Scientist: The target is a bacterial anaerobic ribonucleoside-triphosphate reductase-activating protein, and the binder is a nanobody.

Target sequence: MDTQIRIAGIIKESIVDGPGIRMVVFAQGCKHNCPGCHNPQTHSFEGGTLVPIDHILEIARKNPLLDGITLSGGEPFEQAEALAVLAREAKKLHLDVMTYTGYTYEYLVAKASDHKGWKDLLDESDILVDGRFELDKRNLLLKFRGSENQRIIDLKKTRESGKVVEVSWK

Starting nanobody: QVQLVESGGGLVQSGDSLRLSCTASGRLSDFFNTGWYRQAPGKRRELVADISSAGIIYYADSVKGRFTISRDNTKDTVYLQMNSLKPEDTAVYYCNAFDITPIEDYWGKGTQVTVSS

The predicted pose of the binder on its target:
């Protein structure tokens, strides 16, 4: 497979970037410019390393403890075509997909026809954490999000109901 | 073939600090990730701290706030500053350098850290 992604880094195994044990992929490139961004080094579209998707999948296959992948970094939707392919292939490995974005779900849906891969990446994602990080709404007690404006969306239930359904942690 | 040489381990008391160093035989900045793993007796090896070539830093929850990873590319050396050490930090600490194209892991021989109560 020749599809490549520009990435800023990979955490091979994390318990703090989503439910269960996750491999985290940090996309390179972001236009959001959020004050207090945790990874400002991911903003440039010219930084990072251009990596074949097959290499990322090989790393994931080497750890049978993984429950899923988390797509984070800069802005995953700036590389949505390639990340949709990665997400689809990861699901064939029985890994669920959690995607972070600075956009809102409503904006992504409204603009999906104008942006190649946006619909596909949404369709291949199981959980979406949407919304810009907002420093004035920071709450360190939140699970898997940094500020109170962000939502953790169950995309499967959202697609089924036609309304945003947030994940319930029990 | 890249070689990684760790130093700085030893026996210390609870609450003490240690600084681990790992010097690479090649350019440290050429690796996709460099970092530190540890393995305690009877446990699997776990990632402690990691830094990507782009500067993404990760810490395991158990060490966050106490350990600091850094690197000096002019010396091809990655460091782990370990403060407020606890007996549960006792392990062999391994330096790792990881490349993704092609996929390769390089490991040091490890350095023992023992924290007595």

Where do they meet?

Colleague: On the target's strand around Ala8 to Ile11, nearby loops, and a helix bearing His55 and Ile59. Numbering is sequential along each chain, with no antibody scheme. All structures and binding effects here are computed, not measured.

Scientist: What does F98K do? The binder's Phe98, in CDR3, rests against the target's Lys12 and Ile59.

Colleague: The modelled interface deteriorates sharply, and no reliable binding arrangement emerges. Lysine probably loses the ring's packing while putting positive charge beside Lys12.

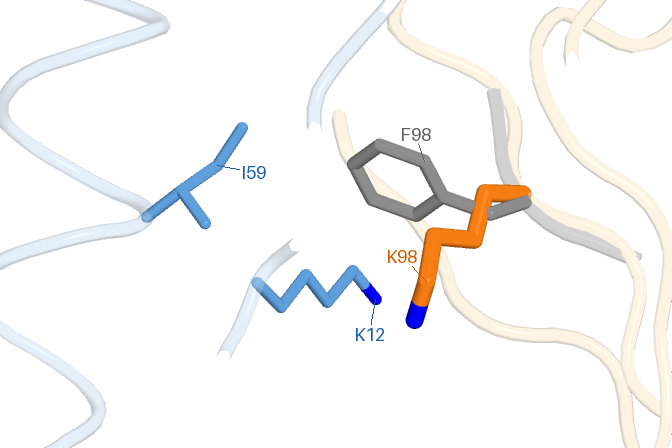
F98K overlaid on the earlier pose near target Lys12 and Ile59, with the old side chain gray, the new orange and target residues blue. Each close-up shows one of several predicted models, with close polar atoms joined by dashes; the text counts only contacts that most of the models share.

Scientist: And F32R, Y58F and F98H together? Phe32 in CDR1 covers target Ile7, Gly9, Ile10 and Thr49, Tyr58 in CDR2 meets Ile11 and Ser14, and Phe98 meets Lys12 and Ile59.

Colleague: The modelled interface deteriorates greatly, with no dependable placement. Arginine seems ill suited to that nonpolar patch, though any of the three could contribute.

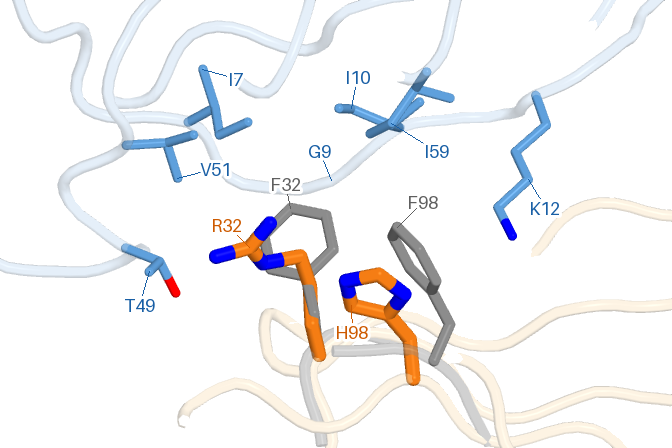
F32R and F98H overlaid on the earlier pose near target Ile7, Ile10, Lys12 and Ile59.

Scientist: What about Y58F with I100V? Tyr58 touches target Ile11 and Ser14, while Ile100 in CDR3 touches Val51 and Ile59 and hydrogen-bonds through its backbone to His55.

Colleague: The modelled interface deteriorates. Valine keeps those contacts, and Phe58 trades Ser14 for Val16. The missing hydroxyl or the smaller side chain at 100 may be responsible.

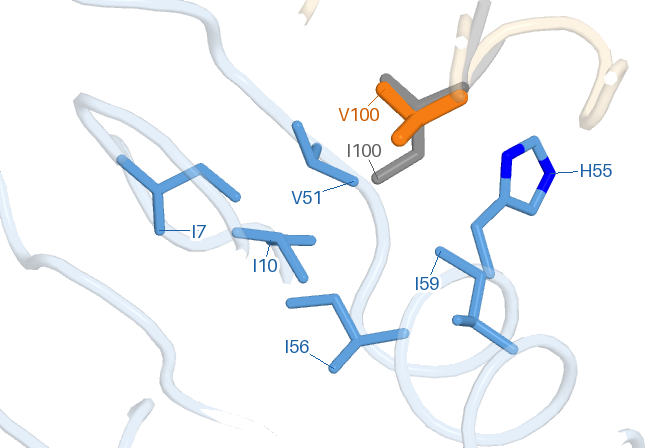
I100V near target Val51, His55 and Ile59.

Scientist: Take F32L, A54V and I56L. Phe32 covers the target's Ile7 patch. In CDR2, Ala54 touches Ala8, and Ile56 touches Ala8, Phe26, Asn39, Gln41 and Thr42.

Colleague: The modelled interface improves, making this the current lead. Leu32 drops Thr49, Val54 keeps Ala8, and Leu56 keeps Phe26, Asn39 and Thr42. The binder's Leu47 and Asp50 now reach Ile11, and Ile100 replaces Thr101 against His55. The reshaped nonpolar side chains may seat better, but no single mutation can be credited.

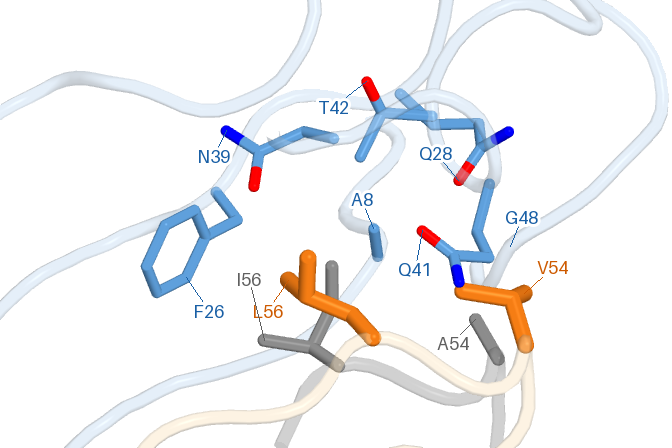
I56L and A54V near target Ala8, Phe26, Asn39 and Thr42.

Scientist: What does T101Y do to that lead? Thr101 only grazes target Leu50, Val51, Pro52 and His55.

Colleague: It makes the modelled interface deteriorate. Tyrosine lies against His55, but the binder's Ile100 loses the target's Ile56, so the bulky ring may shift the loop.

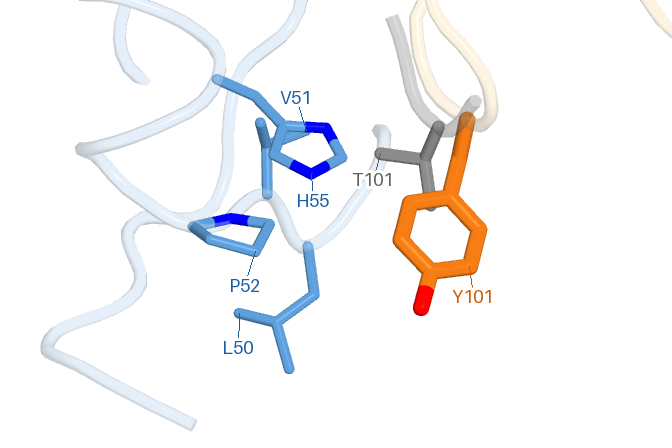
T101Y near target Val51, Pro52 and His55.

Scientist: Consider Y58H, F98R and I103D. Tyr58 now touches target Ile11 and Val16 and hydrogen-bonds to Ser14. Phe98 meets Lys12 and Ile59, and Ile103 in CDR3 meets His55 and Glu58.

Colleague: The modelled interface deteriorates severely, leaving the binder's position uncertain. Arg98 near Lys12 and Asp103 near Glu58 could both bring like charges together.

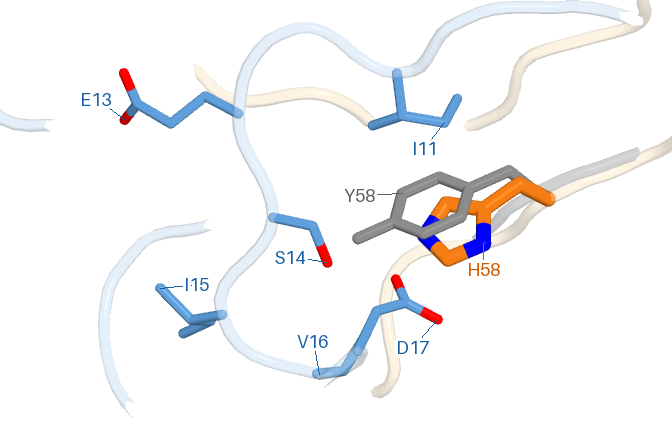
Y58H near target Ile11, Ser14, Val16 and Asp17.

Scientist: How about V54S, L56I and I103P? Val54 touches target Ala8, Leu56 touches Phe26, Asn39 and Thr42, and Ile103 touches His55 and Glu58.

Colleague: Here the modelled interface deteriorates. Ser54 keeps Ala8, the binder's Ile56 swaps Asn39 for Ala8 and Gln41, and Pro103 adds Ile59. However, Leu47 and Asp50 leave Ile11, and Ile100 stops packing against His55, suggesting that the earlier gain in fit is undone.

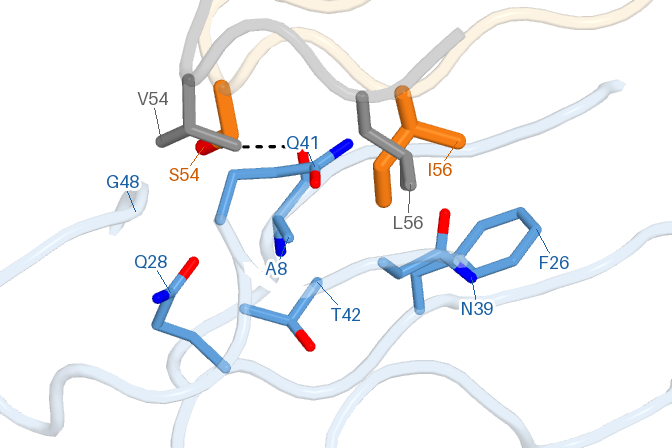
L56I and V54S near target Ala8, Phe26, Gln41 and Thr42.

Scientist: And N96W with I100N? Asn96 in CDR3 just brushes target Lys12, while Ile100 sits among Val51, His55, Ile56 and Ile59.

Colleague: The modelled interface deteriorates drastically, without a credible complex. Asparagine may be too polar for those neighbours, or tryptophan too large.

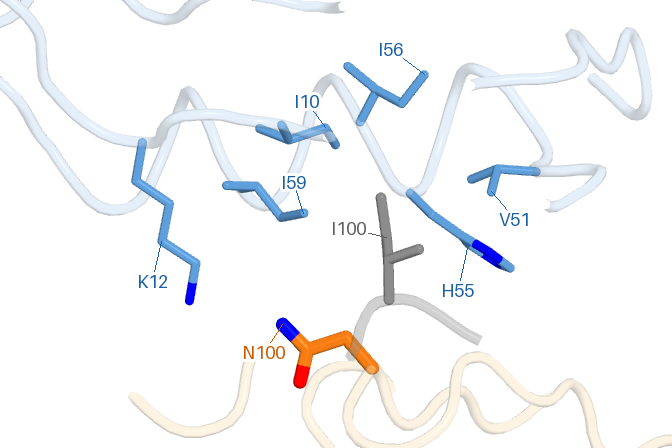
I100N near target Val51, His55, Ile56 and Ile59.

Scientist: What about D50L? The binder's Asp50, in CDR2, lies against target Ile11.

Colleague: The modelled interface improves, and this design becomes the current lead. Leucine keeps that contact, although Leu47 loses Ile11, Leu56 loses Thr42 and Tyr58 loses Val16. The likely gain is removing a charge from a hydrophobic surface, since burying a carboxylate strips away its water.

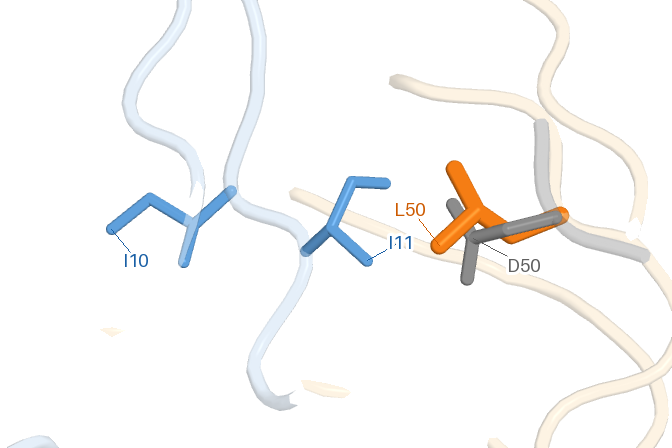
D50L near target Ile10 and Ile11.

Scientist: Suppose we add L56A and D105N. Leu56 meets target Phe26 and Asn39, and Asp105 in CDR3 forms a salt bridge with Lys12.

Colleague: Then the modelled interface deteriorates steeply, and the placement becomes unreliable. Alanine probably leaves a gap and asparagine removes the charge pair; either could matter.

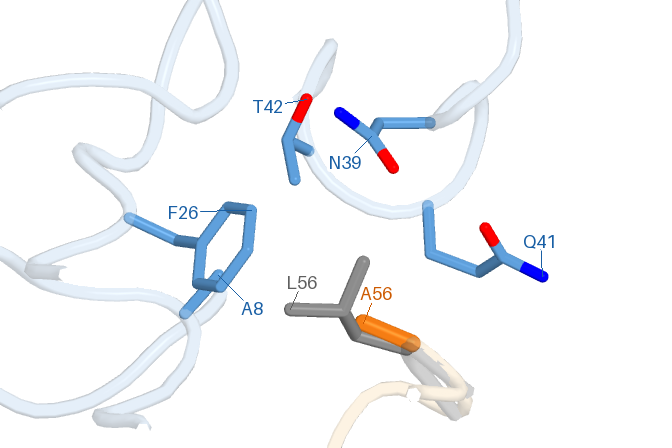
L56A overlaid on the earlier pose near target Phe26 and Asn39.

Scientist: And L50V, Y58Q and F98Y? Leu50 and Tyr58 touch target Ile11, Tyr58 hydrogen-bonds to Ser14 and Asp17, and Phe98 meets Lys12 and Ile59.

Colleague: The modelled interface deteriorates heavily, with no trustworthy arrangement. Smaller side chains may cover Ile11 poorly, or the added hydroxyl at 98 may not fit.

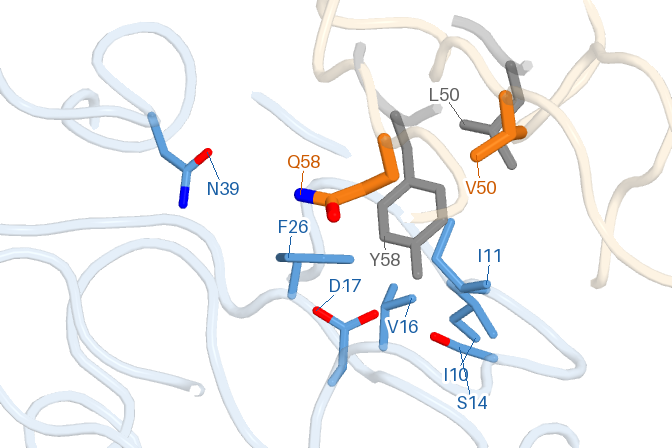
Y58Q and L50V near target Ile11, Ser14 and Asp17.

Scientist: What of Y58L, I100L and T101A? Tyr58 has those same partners, Ile100 lies between target Val51 and the His55 helix, and Thr101 touches Val51.

Colleague: Together they make the modelled interface deteriorate. Leu58 touches Ile11 and Phe26, Leu100 trades the target's Ile56 for Ile10, and Ala101 keeps Val51. Val54 gains Gly47 while Leu50 leaves Ile11. Losing tyrosine's hydrogen bonds is one plausible cost.

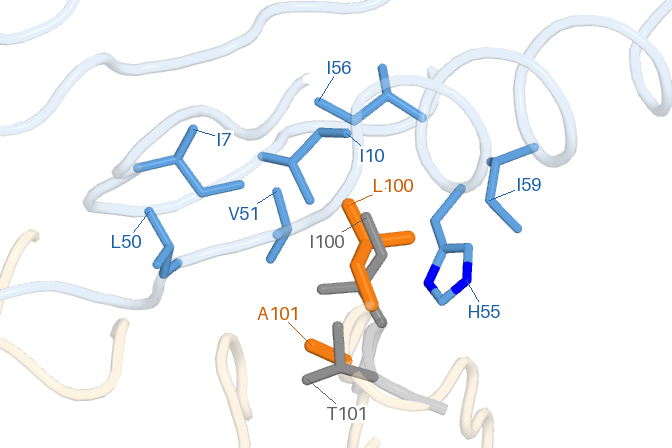
I100L and T101A near target Ile10, Val51, His55 and Ile59.

Scientist: How do V54L and L56P fare? Val54 touches target Ala8, and Leu56 touches Phe26 and Asn39.

Colleague: The modelled interface deteriorates sharply. Proline keeps both partners, but Leu54 moves to Gly47 and the binder's Ser52 loses its hydrogen bond to Ala8's backbone. Extra bulk or proline's rigidity may displace CDR2.

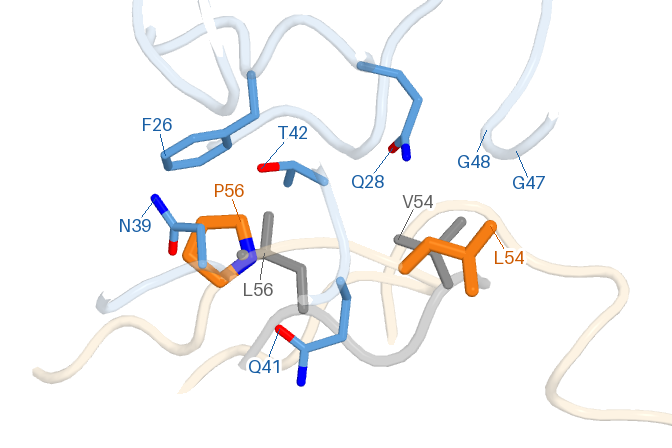
L56P and V54L near target Phe26, Asn39 and Gly47.

Scientist: And N33M with P102S? Asn33 in CDR1 hydrogen-bonds to the backbone of target Ile10, and Pro102 in CDR3 has no lasting contact.

Colleague: The modelled interface improves, so this is now the current lead. Met33 gives up that bond and lies over Gly9, and Ser102 stays clear of the target. Ile103 gains a backbone hydrogen bond to Lys62, while Leu50 loses Ile11 and Ile100 stops packing against target His55 and Ile56. Methionine's packing or a more flexible CDR3 may help, but the contacts don't settle it.

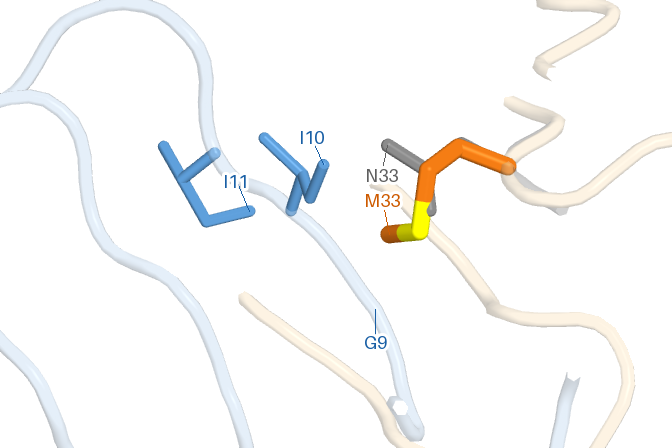
N33M near target Gly9, Ile10 and Ile11.

Scientist: What about V54A, I100T and D105W? Val54 touches target Ala8, Ile100 touches Val51 and hydrogen-bonds to His55, and Asp105 pairs with Lys12.

Colleague: The modelled interface deteriorates greatly, and no convincing complex appears. Reduced nonpolar packing and the missing charge pair could both contribute.

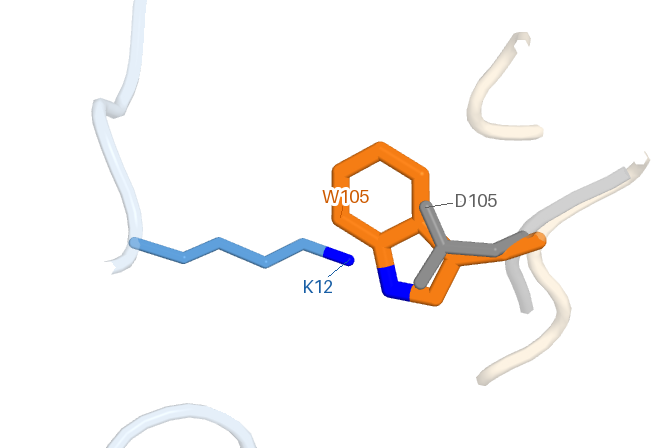
D105W overlaid on the earlier pose near target Lys12.

Scientist: And F98R alone? Phe98 still rests against target Lys12 and Ile59.

Colleague: The modelled interface deteriorates severely, with no reliable placement. As with lysine, a positive charge seems a poor substitute for the ring here.

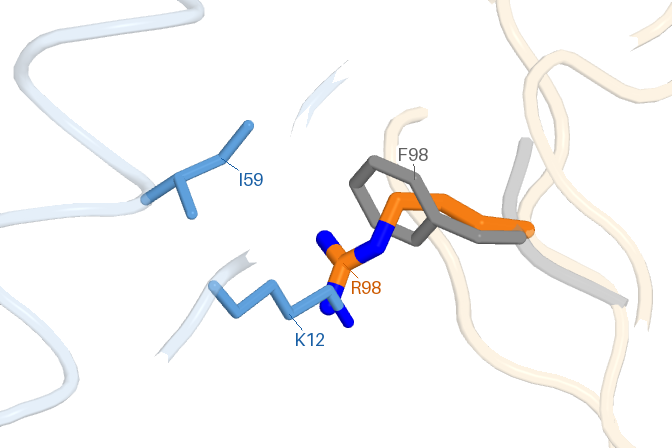
F98R overlaid on the earlier pose near target Lys12 and Ile59.

Scientist: Which design is best overall?

Colleague: The one carrying F32L, N33M, D50L, A54V, I56L and P102S. Its interface is confidently predicted and far better than the start's.

Its sequence: QVQLVESGGGLVQSGDSLRLSCTASGRLSDFLMTGWYRQAPGKRRELVALISSVGLIYYADSVKGRFTISRDNTKDTVYLQMNSLKPEDTAVYYCNAFDITSIEDYWGKGTQVTVSS

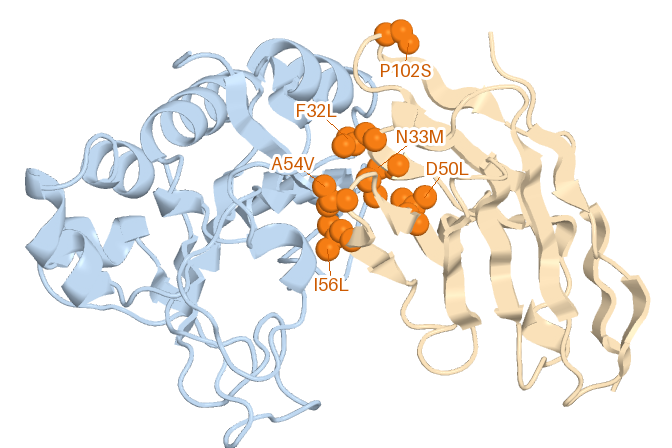
The final complex, with the target pale blue, the binder pale orange and mutated side chains as orange spheres.

Scientist: So what does this target want from a binder?

Colleague: The predictions favor nonpolar side chains over its strand and neighbouring residues: the binder's Leu32, Met33, Val54 and Leu56, although these arrived in groups. Leucine beats aspartate at 50 on its own, even though its Ile11 contact later fades. Phe98 against Lys12 and Ile59 has the clearest support, with Ile100 and Ile103 along the helix.

They also favor keeping the polar anchors: Tyr58 to target Ser14 and Asp17, Asp105 to Lys12, and the backbone-mediated bonds from Ser52, Gly55, Ile100 and Ile103. Avoid positive charge at 98 and a bulky ring at 101. Polar residues at 100, alanine or proline at 56, and replacing Tyr58 or Asp105 also look unfavorable, though each appears only alongside other mutations.